The target was a MafI family immunity protein from Bifidobacterium.

Target sequence: MTLEELTTLAKRCLEVVKNVDEDIEDYVSDDLTAGEPEYAIASMLDVAYSHPELYARFPDEVYELAKDSDYPVIHRYLDLLEKNRAR

Starting nanobody binder, numbered sequentially along the chain: EVQLVESGGGLVQPGGSLRLSCAASGFTFSLRTMGWFRQAPGQEREFVALINPRSGKTDYSDSAKGRFTISRDNAKNTVYLQMNSLKPEDTGVYFCAASETSYLNPYPEMLAYWGQGTQVTVSS

Predicted starting complex, target first:
Amino acid sequence: MTLEELTTLAKRCLEVVKNVDEDIEDYVSDDLTAGEPEYAIASMLDVAYSHPELYARFPDEVYELAKDSDYPVIHRYLDLLEKNRAR
Amino acid sequence: EVQLVESGGGLVQPGGSLRLSCAASGFTFSLRTMGWFRQAPGQEREFVALINPRSGKTDYSDSAKGRFTISRDNAKNTVYLQMNSLKPEDTGVYFCAASETSYLNPYPEMLAYWGQGTQVTVSS
Repeated sequence: MTLEELTTLAKRCLEVVKNVDEDIEDYVSDDLTAGEPEYAIASMLDVAYSHPELYARFPDEVYELAKDSDYPVIHRYLDLLEKNRAR
Repeated sequence: EVQLVESGGGLVQPGGSLRLSCAASGFTFSLRTMGWFRQAPGQEREFVALINPRSGKTDYSDSAKGRFTISRDNAKNTVYLQMNSLKPEDTGVYFCAASETSYLNPYPEMLAYWGQGTQVTVSS
């Protein structure tokens, strides 16, 4: 995926997590301004650790990135995504 | 190779102060949340403090609030913990830890990298 596509995906993910953590919008904004959308997505997957029901609400594209070895930071969350998406 | 090397531990009397340092290498320090955790003998590691890589926003455990200050120097790849008003219950091994992300995640199992620890003993 391009940087622009990853940035758009990150903004879509924000709708999943914005209401469960008061600071996640600021962290994501900082990462996107720095041109780091992969880390922004990973940070939102990190928020979901204490809210595991949210893993099923992430866009399918996030799950595809987690299976892709070119995205190791997101790949780290593959087991959490798989465990919680069947619910 | 990722390395986190803590220093600054020691023996101090109750009410005293210590400053811990953690030198980091082998990863992009400026993109990652850093933190301090501690472990007393026979106990689980517990969260002490976390600091965001960009904004410098911090989070502290209830036991650390008002007494401990986490800070970072991205130019030196170093994170610090200033510990004031130390109590015997602060005794333990203090670990530097790094997240893969910028989120302040206090769960130890979510931190990706760990140092070897530095001993802090608060005793008269």

All structures, and every verdict on whether a change helped binding, were computed rather than measured.

## Step 1: Tyr107His

Judged against the starting design, the first reference, Tyr107His improved predicted binding. This CDR3 position lay against target Tyr49 with either ring. Nearby, binder Tyr103 gained a hydrogen bond to target Ser50, while binder Asn105 and Met110 reached target Tyr49 and Arg76, respectively. The smaller ring may have let the loop settle closer. This variant became the reference.

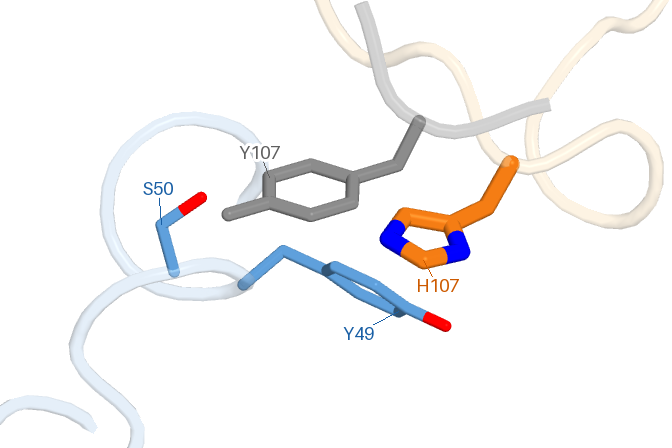
Tyr107His beside target Tyr49 and Ser50, with the old side chain in gray, the new one in orange and target residues in blue. Throughout, dashed lines are the polar contacts of just the one model drawn; some don't hold up in repeat predictions, and the text doesn't count them.

## Step 2: Ser55Arg

The Ser55Arg variant was predicted to bind less strongly. Ser55, in CDR2, had no lasting contact, whereas arginine touched target Asp26 and formed a salt bridge with target Asp30. However, binder Tyr103 lost its hydrogen bond to target Ser50, and binder Glu100 and Asn105 lost packing. Those CDR3 losses perhaps outweighed the new charge pair, and the change was dropped.

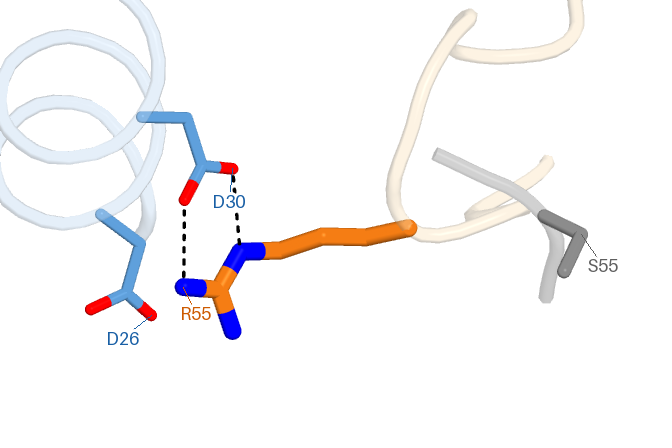
Ser55Arg near target Asp26 and Asp30, with the old binder laid onto the new pose.

## Step 3: Arg32Asn

With Arg32Asn present, the binder's hold was expected to loosen. In CDR1, Arg32 had formed salt bridges with target Asp31 and Glu36 and rested against target Tyr39. The short, neutral asparagine lost both bridges and only grazed the tyrosine, suggesting that this acidic patch called for reach and positive charge. Arginine stayed.

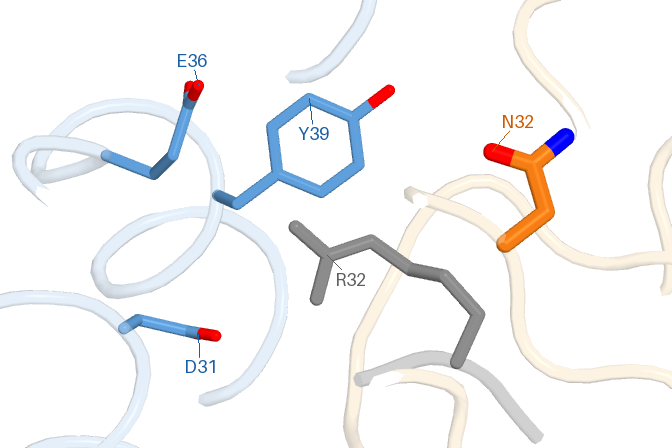
Arg32Asn with target Asp31, Glu36 and Tyr39.

## Step 4: Glu100Gln

For Glu100Gln, the prediction came down to this: it bound worse. Glutamine preserved this CDR3 residue's packing against target Tyr39 and Val73 but lost the salt bridge to target Arg76. Because the two side chains are so alike in shape, charge was the likely difference, although binder Ser102 and Tyr103 also lost hydrogen bonds. The reference stood.

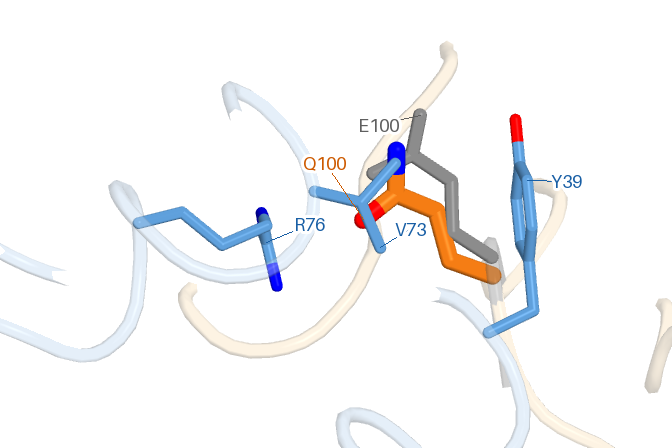
Glu100Gln among target Tyr39, Val73 and Arg76.

## Step 5: Asn105Ala/Met110Tyr

Compared with the reference, Asn105Ala/Met110Tyr greatly diminished predicted binding. In CDR3, Asn105 had hydrogen-bonded to target Asp46, and Met110 had lain against target Tyr49, Arg76 and Tyr77. Alanine's side chain cannot make that bond, and tyrosine is bulkier and stiffer than methionine. The variant could not be placed reliably on the target, and it was discarded without revealing which change was responsible.

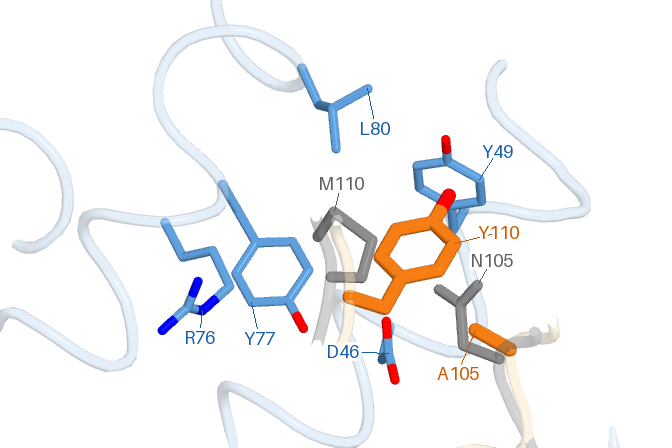
Asn105Ala/Met110Tyr laid onto the earlier design's pose, near target Asp46, Tyr49, Arg76, Tyr77 and Leu80.

## Step 6: Ala112Pro

The Ala112Pro variant bound far less strongly in the model. Ala112, in CDR3, had only brushed target Arg76, and proline made fuller contact. Elsewhere, binder Lys57 lost its salt bridge to target Glu22, and binder Arg54 and Glu100 lost packing. Proline's restricted backbone may have shifted the fit, but the local contacts did not explain so large a drop. Alanine was retained.

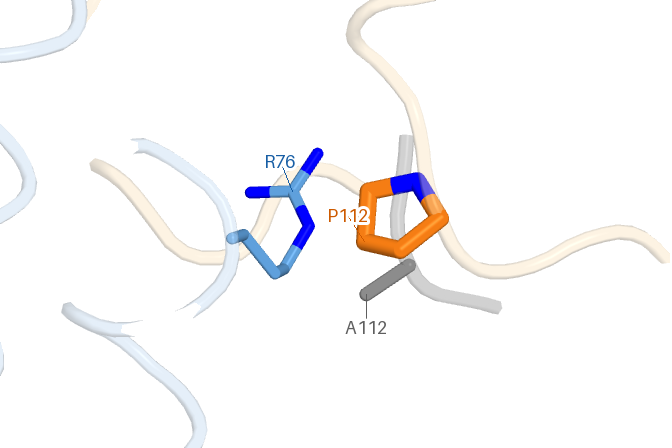
Ala112Pro next to target Arg76.

## Step 7: Ser102Thr

Once Ser102Thr was in place, the predicted grip weakened. Ser102, in CDR3, had touched target Tyr27 and made a backbone hydrogen bond to target Ser43. Threonine traded both for a hydrogen bond to target Asp31, and binder Arg32 lost its salt bridges. Even one extra methyl group seemed hard to accommodate here, and serine stayed.

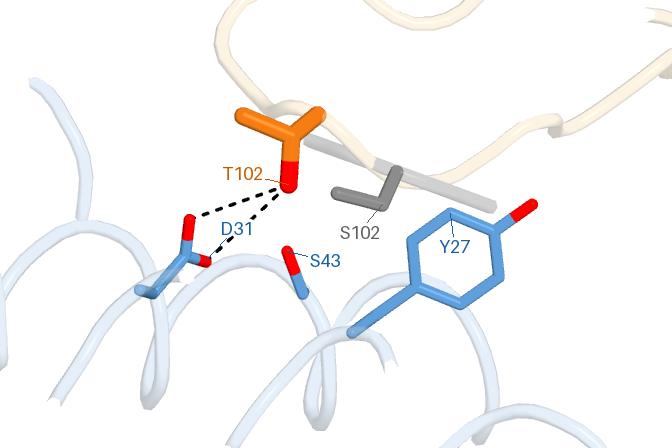
Ser102Thr with target Tyr27, Asp31 and Ser43.

## Step 8: Asn52His/Ser102Asp

The computed verdict on Asn52His/Ser102Asp was worse binding. In CDR2, histidine replaced a hydrogen bond to target Tyr27 with simple packing. Binder Asp102 hydrogen-bonded to target Ser43 but brought a negative charge close to target Asp31, and the salt bridges of binder Arg32 again disappeared. Repulsion was a plausible cause, though neither change was tested alone. Neither was kept.

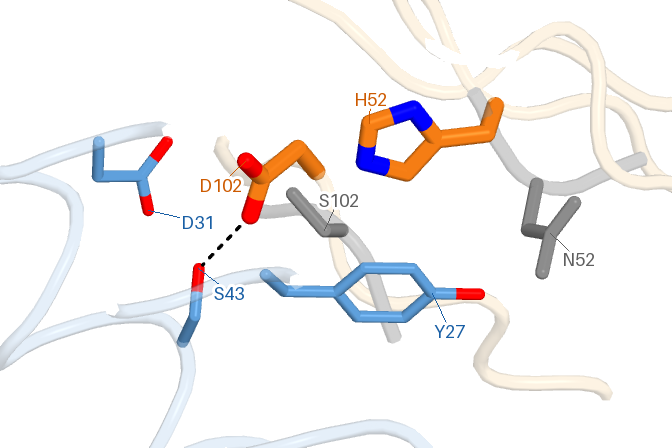
Asn52His/Ser102Asp near target Tyr27, Asp31 and Ser43.

## Step 9: Arg54Trp/Lys57Arg

Set against the reference, Arg54Trp/Lys57Arg gave much poorer predicted binding. Both CDR2 residues had formed salt bridges, Arg54 with target Asp30 and Lys57 with target Glu22 and Asp23. Tryptophan instead touched target Asp30 and Ala34 and hydrogen-bonded to target Asp31, while the new arginine lay on target Tyr27. These contacts were apparently a poor exchange for charge pairing, which binder Arg32 also lost. The pair was dropped.

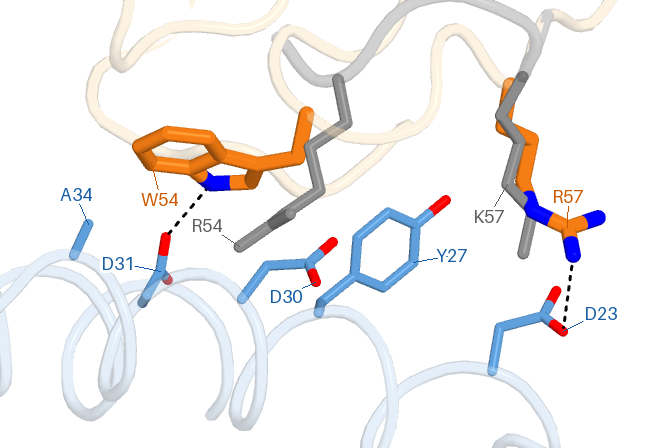
Arg54Trp/Lys57Arg with target Asp23, Tyr27, Asp30, Asp31 and Ala34, the old binder laid onto the new pose.

## Step 10: Thr101Trp/Asn105Arg

The Thr101Trp/Asn105Arg variant was expected to bind far more weakly. Thr101, in CDR3, had nestled against target Ala42, Ser43 and Asp46 and, like binder Asn105, had hydrogen-bonded to that aspartate. Two much larger side chains probably crowded this helical surface, but no dependable complex emerged to confirm it. The reference was unchanged.

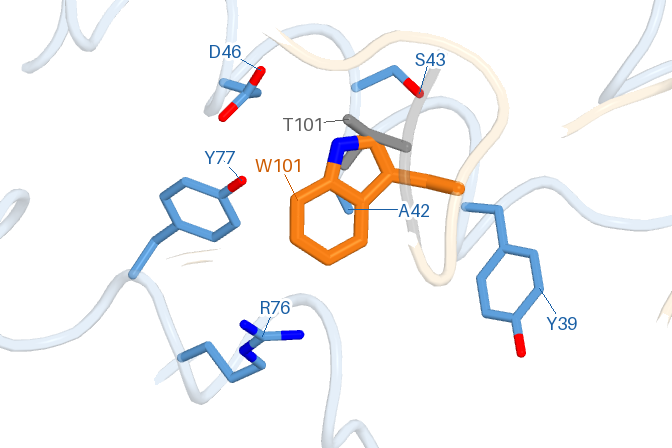
Thr101Trp amid target Tyr39, Ala42, Ser43, Asp46, Arg76 and Tyr77.

## Step 11: Met110Arg

With Met110Arg, the modelled hold loosened sharply. Arginine still lay against target Tyr49 and Tyr77 but lost methionine's contact with target Arg76, and binder Arg32 lost its salt bridges. A positive charge may have been unwelcome so near a target arginine, where a flexible, nonpolar chain had fitted. Methionine remained.

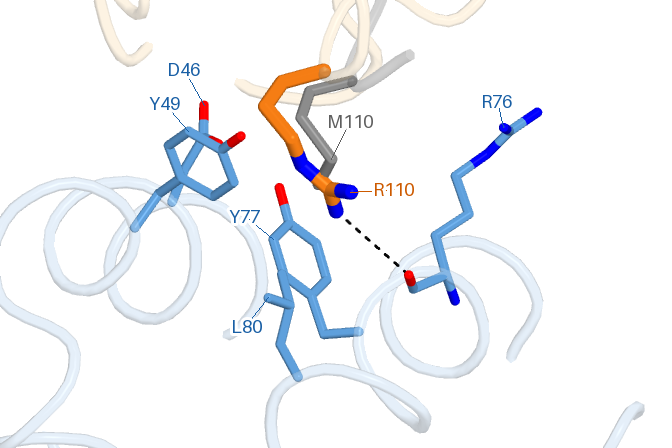
Met110Arg with target Asp46, Tyr49, Arg76, Tyr77 and Leu80.

## Step 12: Thr101Trp/Met110Val

Here was the prediction for Thr101Trp/Met110Val: it bound far worse. Tryptophan removed the hydroxyl suited to target Asp46, and valine offered less reach than methionine toward target Tyr49 and Tyr77. As in step 10, the binder found no trustworthy placement. The shared Thr101Trp was a natural suspect, but it had not been isolated. Both changes were set aside.

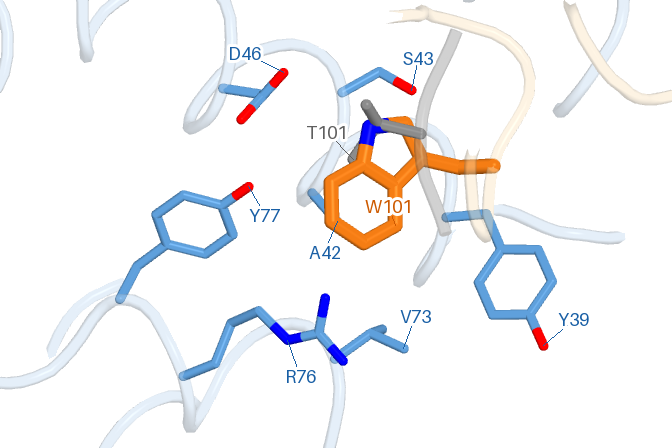
Thr101Trp with target residues including Ala42, Ser43, Asp46 and Val73.

## Step 13: Ser102Leu

Relative to the reference, Ser102Leu severely reduced predicted binding. Leucine pressed against target Tyr27 and Asp31, but the backbone hydrogen bond to target Ser43 vanished, along with the salt bridges of binder Arg32. Every variant with a larger residue at position 102 had now lost those bridges, suggesting that serine's small size let CDR1 and CDR3 engage together. Serine was kept.

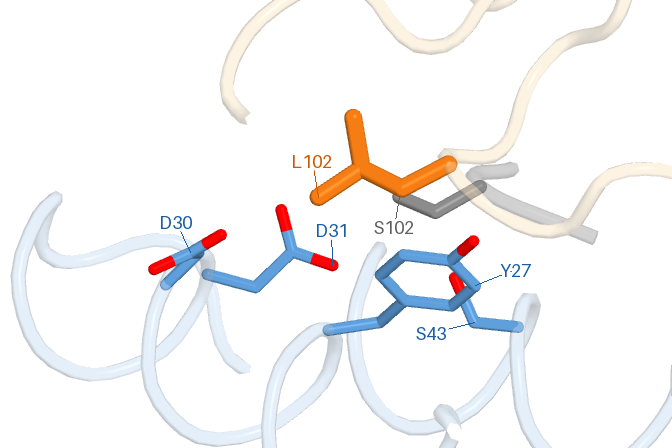
Ser102Leu beside target Tyr27, Asp30, Asp31 and Ser43.

## Step 14: Pro53Leu/His107Tyr

The Pro53Leu/His107Tyr variant was predicted to bind more strongly. Binder position 107 returned to tyrosine and still lay on target Tyr49, while position 53, in CDR2, made no stable contact before or after. Its neighbour Arg54, however, gained salt bridges to target Asp31 and Glu36, and binder Ser30 met target Tyr39, although binder Thr28 and Asn52 lost hydrogen bonds.

This variant became the reference. It differed from the start only by Pro53Leu, which therefore accounted for its advantage over that design, perhaps by letting CDR2 rearrange.

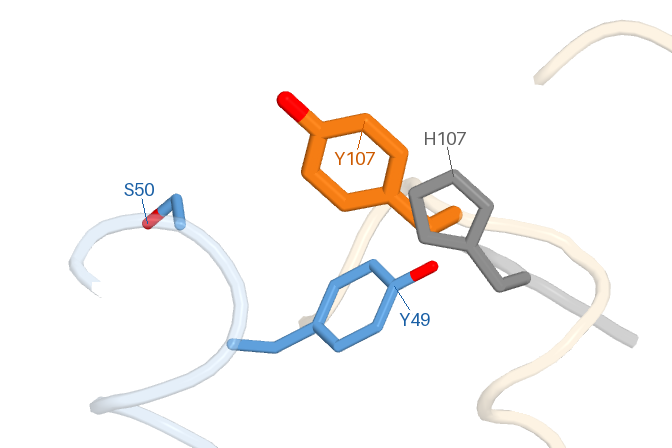
His107Tyr beside target Tyr49 and Ser50.

## Step 15: Ala112Pro

With Ala112Pro added to the new reference, the hold was expected to stay about the same. Proline again made fuller contact with target Arg76, but this time no contacts were lost elsewhere. Its heavy cost in step 6 thus seemed to depend on the surrounding sequence. The change was not carried forward.

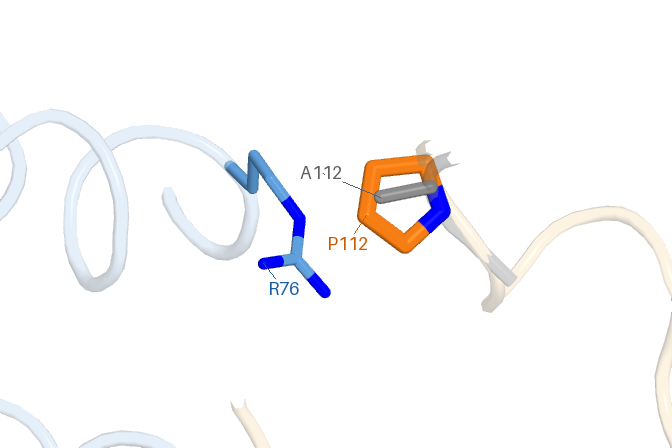
Ala112Pro alongside target Arg76.

## Step 16: Tyr103Glu/Met110Phe

The upshot for Tyr103Glu/Met110Phe was far worse predicted binding. Binder Tyr103 had rested against target Asp21, Asp46 and Val47, so glutamate would have put a negative charge beside two others. Phenylalanine would have set a rigid ring where binder Met110 fitted among target Tyr49, Tyr77 and Leu80. Either could have hurt, and the modelled complex was too uncertain to tell. The reference stood.

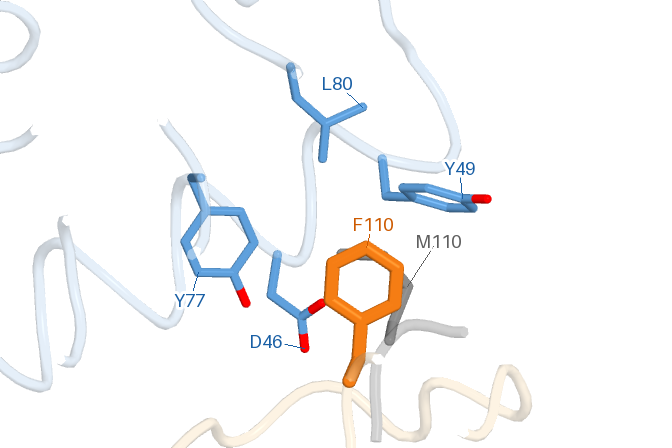
Met110Phe with target Asp46, Tyr49, Tyr77 and Leu80.

## Step 17: Asn105Lys

Judged against the reference, Asn105Lys greatly weakened computed binding. Asparagine had hydrogen-bonded to both the backbone and the side chain of target Asp46. Lysine left that residue for a salt bridge with target Asp23, while binder Arg32 and Lys57 each lost a bridge. Even on an acidic surface, added positive charge apparently could not replace well-placed hydrogen bonds. Asparagine stayed.

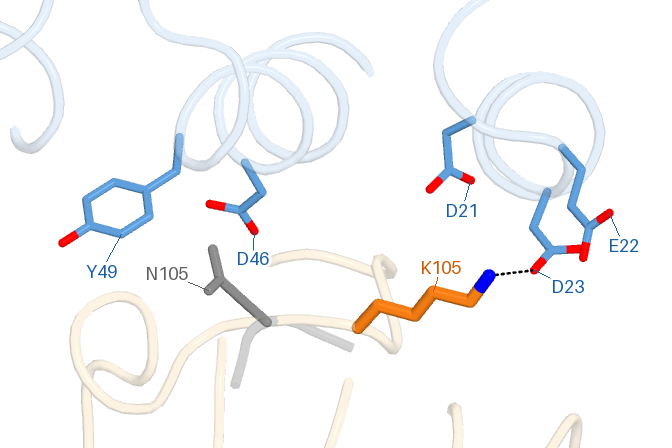
Asn105Lys with target Asp21, Glu22, Asp23, Asp46 and Tyr49.

## Step 18: Ser55Arg

The Ser55Arg variant was now predicted to bind more strongly. Where serine had made no lasting contact, arginine formed salt bridges with both target Asp26 and Asp30, and binder Asn52 gained packing against target Tyr27. Unlike in step 2, nothing was lost elsewhere. Binder Arg54 had since moved from target Asp30 to target Asp31 and Glu36, which plausibly freed room for a second arginine. This variant became the reference.

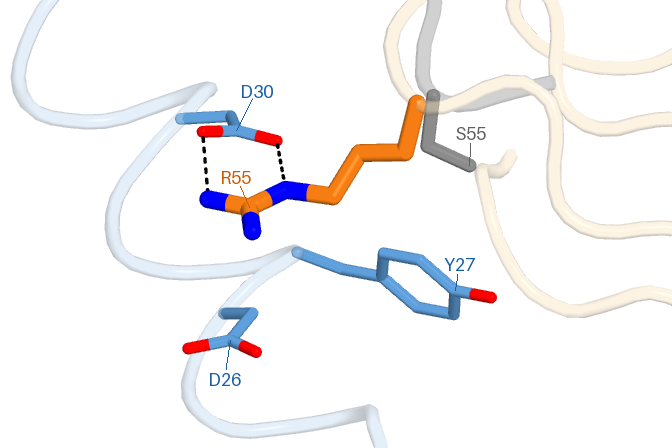
Ser55Arg near target Asp26, Tyr27 and Asp30.

## Step 19: Arg55Lys/Lys57Arg

When Arg55Lys/Lys57Arg was present, the predicted hold slackened greatly. Binder Lys55 touched target Asp30 but made neither of arginine's salt bridges. Binder Arg57 paired with that aspartate instead and lay on target Tyr27, abandoning target Glu22 and Asp23. Net charge was unchanged, so the shape and placement of each charged group seemed to matter. The swap was dropped.

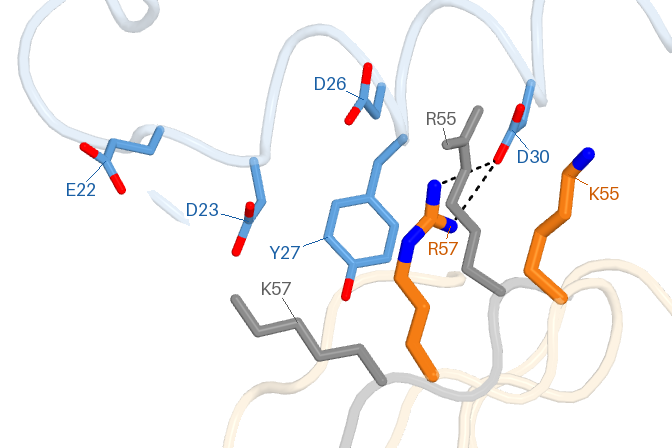
Arg55Lys/Lys57Arg with target Glu22, Asp23, Asp26, Tyr27 and Asp30.

## The final design and what the target favored

The best design was the reference from step 18. It carried Pro53Leu/Ser55Arg and was predicted to bind far better than the start.

Final sequence: EVQLVESGGGLVQPGGSLRLSCAASGFTFSLRTMGWFRQAPGQEREFVALINLRRGKTDYSDSAKGRFTISRDNAKNTVYLQMNSLKPEDTGVYFCAASETSYLNPYPEMLAYWGQGTQVTVSS

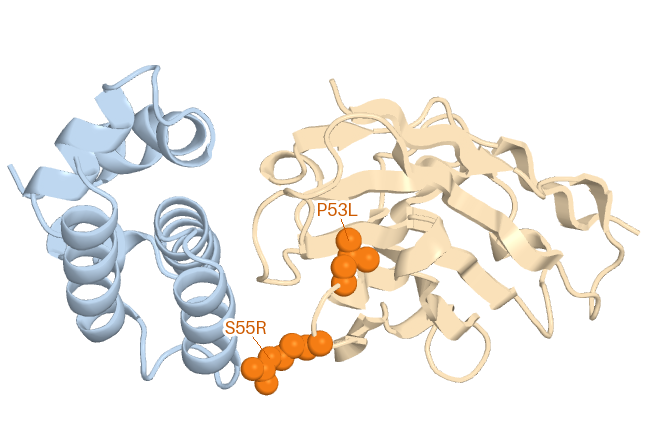
The whole final complex, with the target in pale blue, the binder in pale orange and side chains that differ from the start as orange spheres.

The predictions favored long, positive side chains placed precisely along the target's acidic stretch. Binder Arg32 and Arg54 paired with target Asp31 and Glu36, binder Arg55 with target Asp26 and Asp30, and binder Lys57 with target Glu22 and Asp23. Leucine at binder position 53 appeared to help indirectly, and Arg55 paid off only in the binder carrying Leu53 and Tyr107.

In CDR3, they favored small polar residues at Thr101, Ser102 and Asn105, which supplied hydrogen bonds to target Ser43 and Asp46. Around these, binder Tyr103 covered target Asp21, Asp46 and Val47, binder Tyr107 met target Tyr49, and the binder's flexible, uncharged Met110 lay against target Tyr49 and Tyr77. Glutamate was preferred to glutamine at binder position 100, although its salt bridge was absent from the final model.

The predictions argued against enlarging binder Ser102, putting positive charge at binder positions 105 or 110, removing the salt bridges of CDR1 and CDR2, and treating lysine and arginine as interchangeable. Tryptophan at binder position 101, acids at 102 or 103 and aromatic rings at 110 also fared poorly, though each was tried only alongside another change.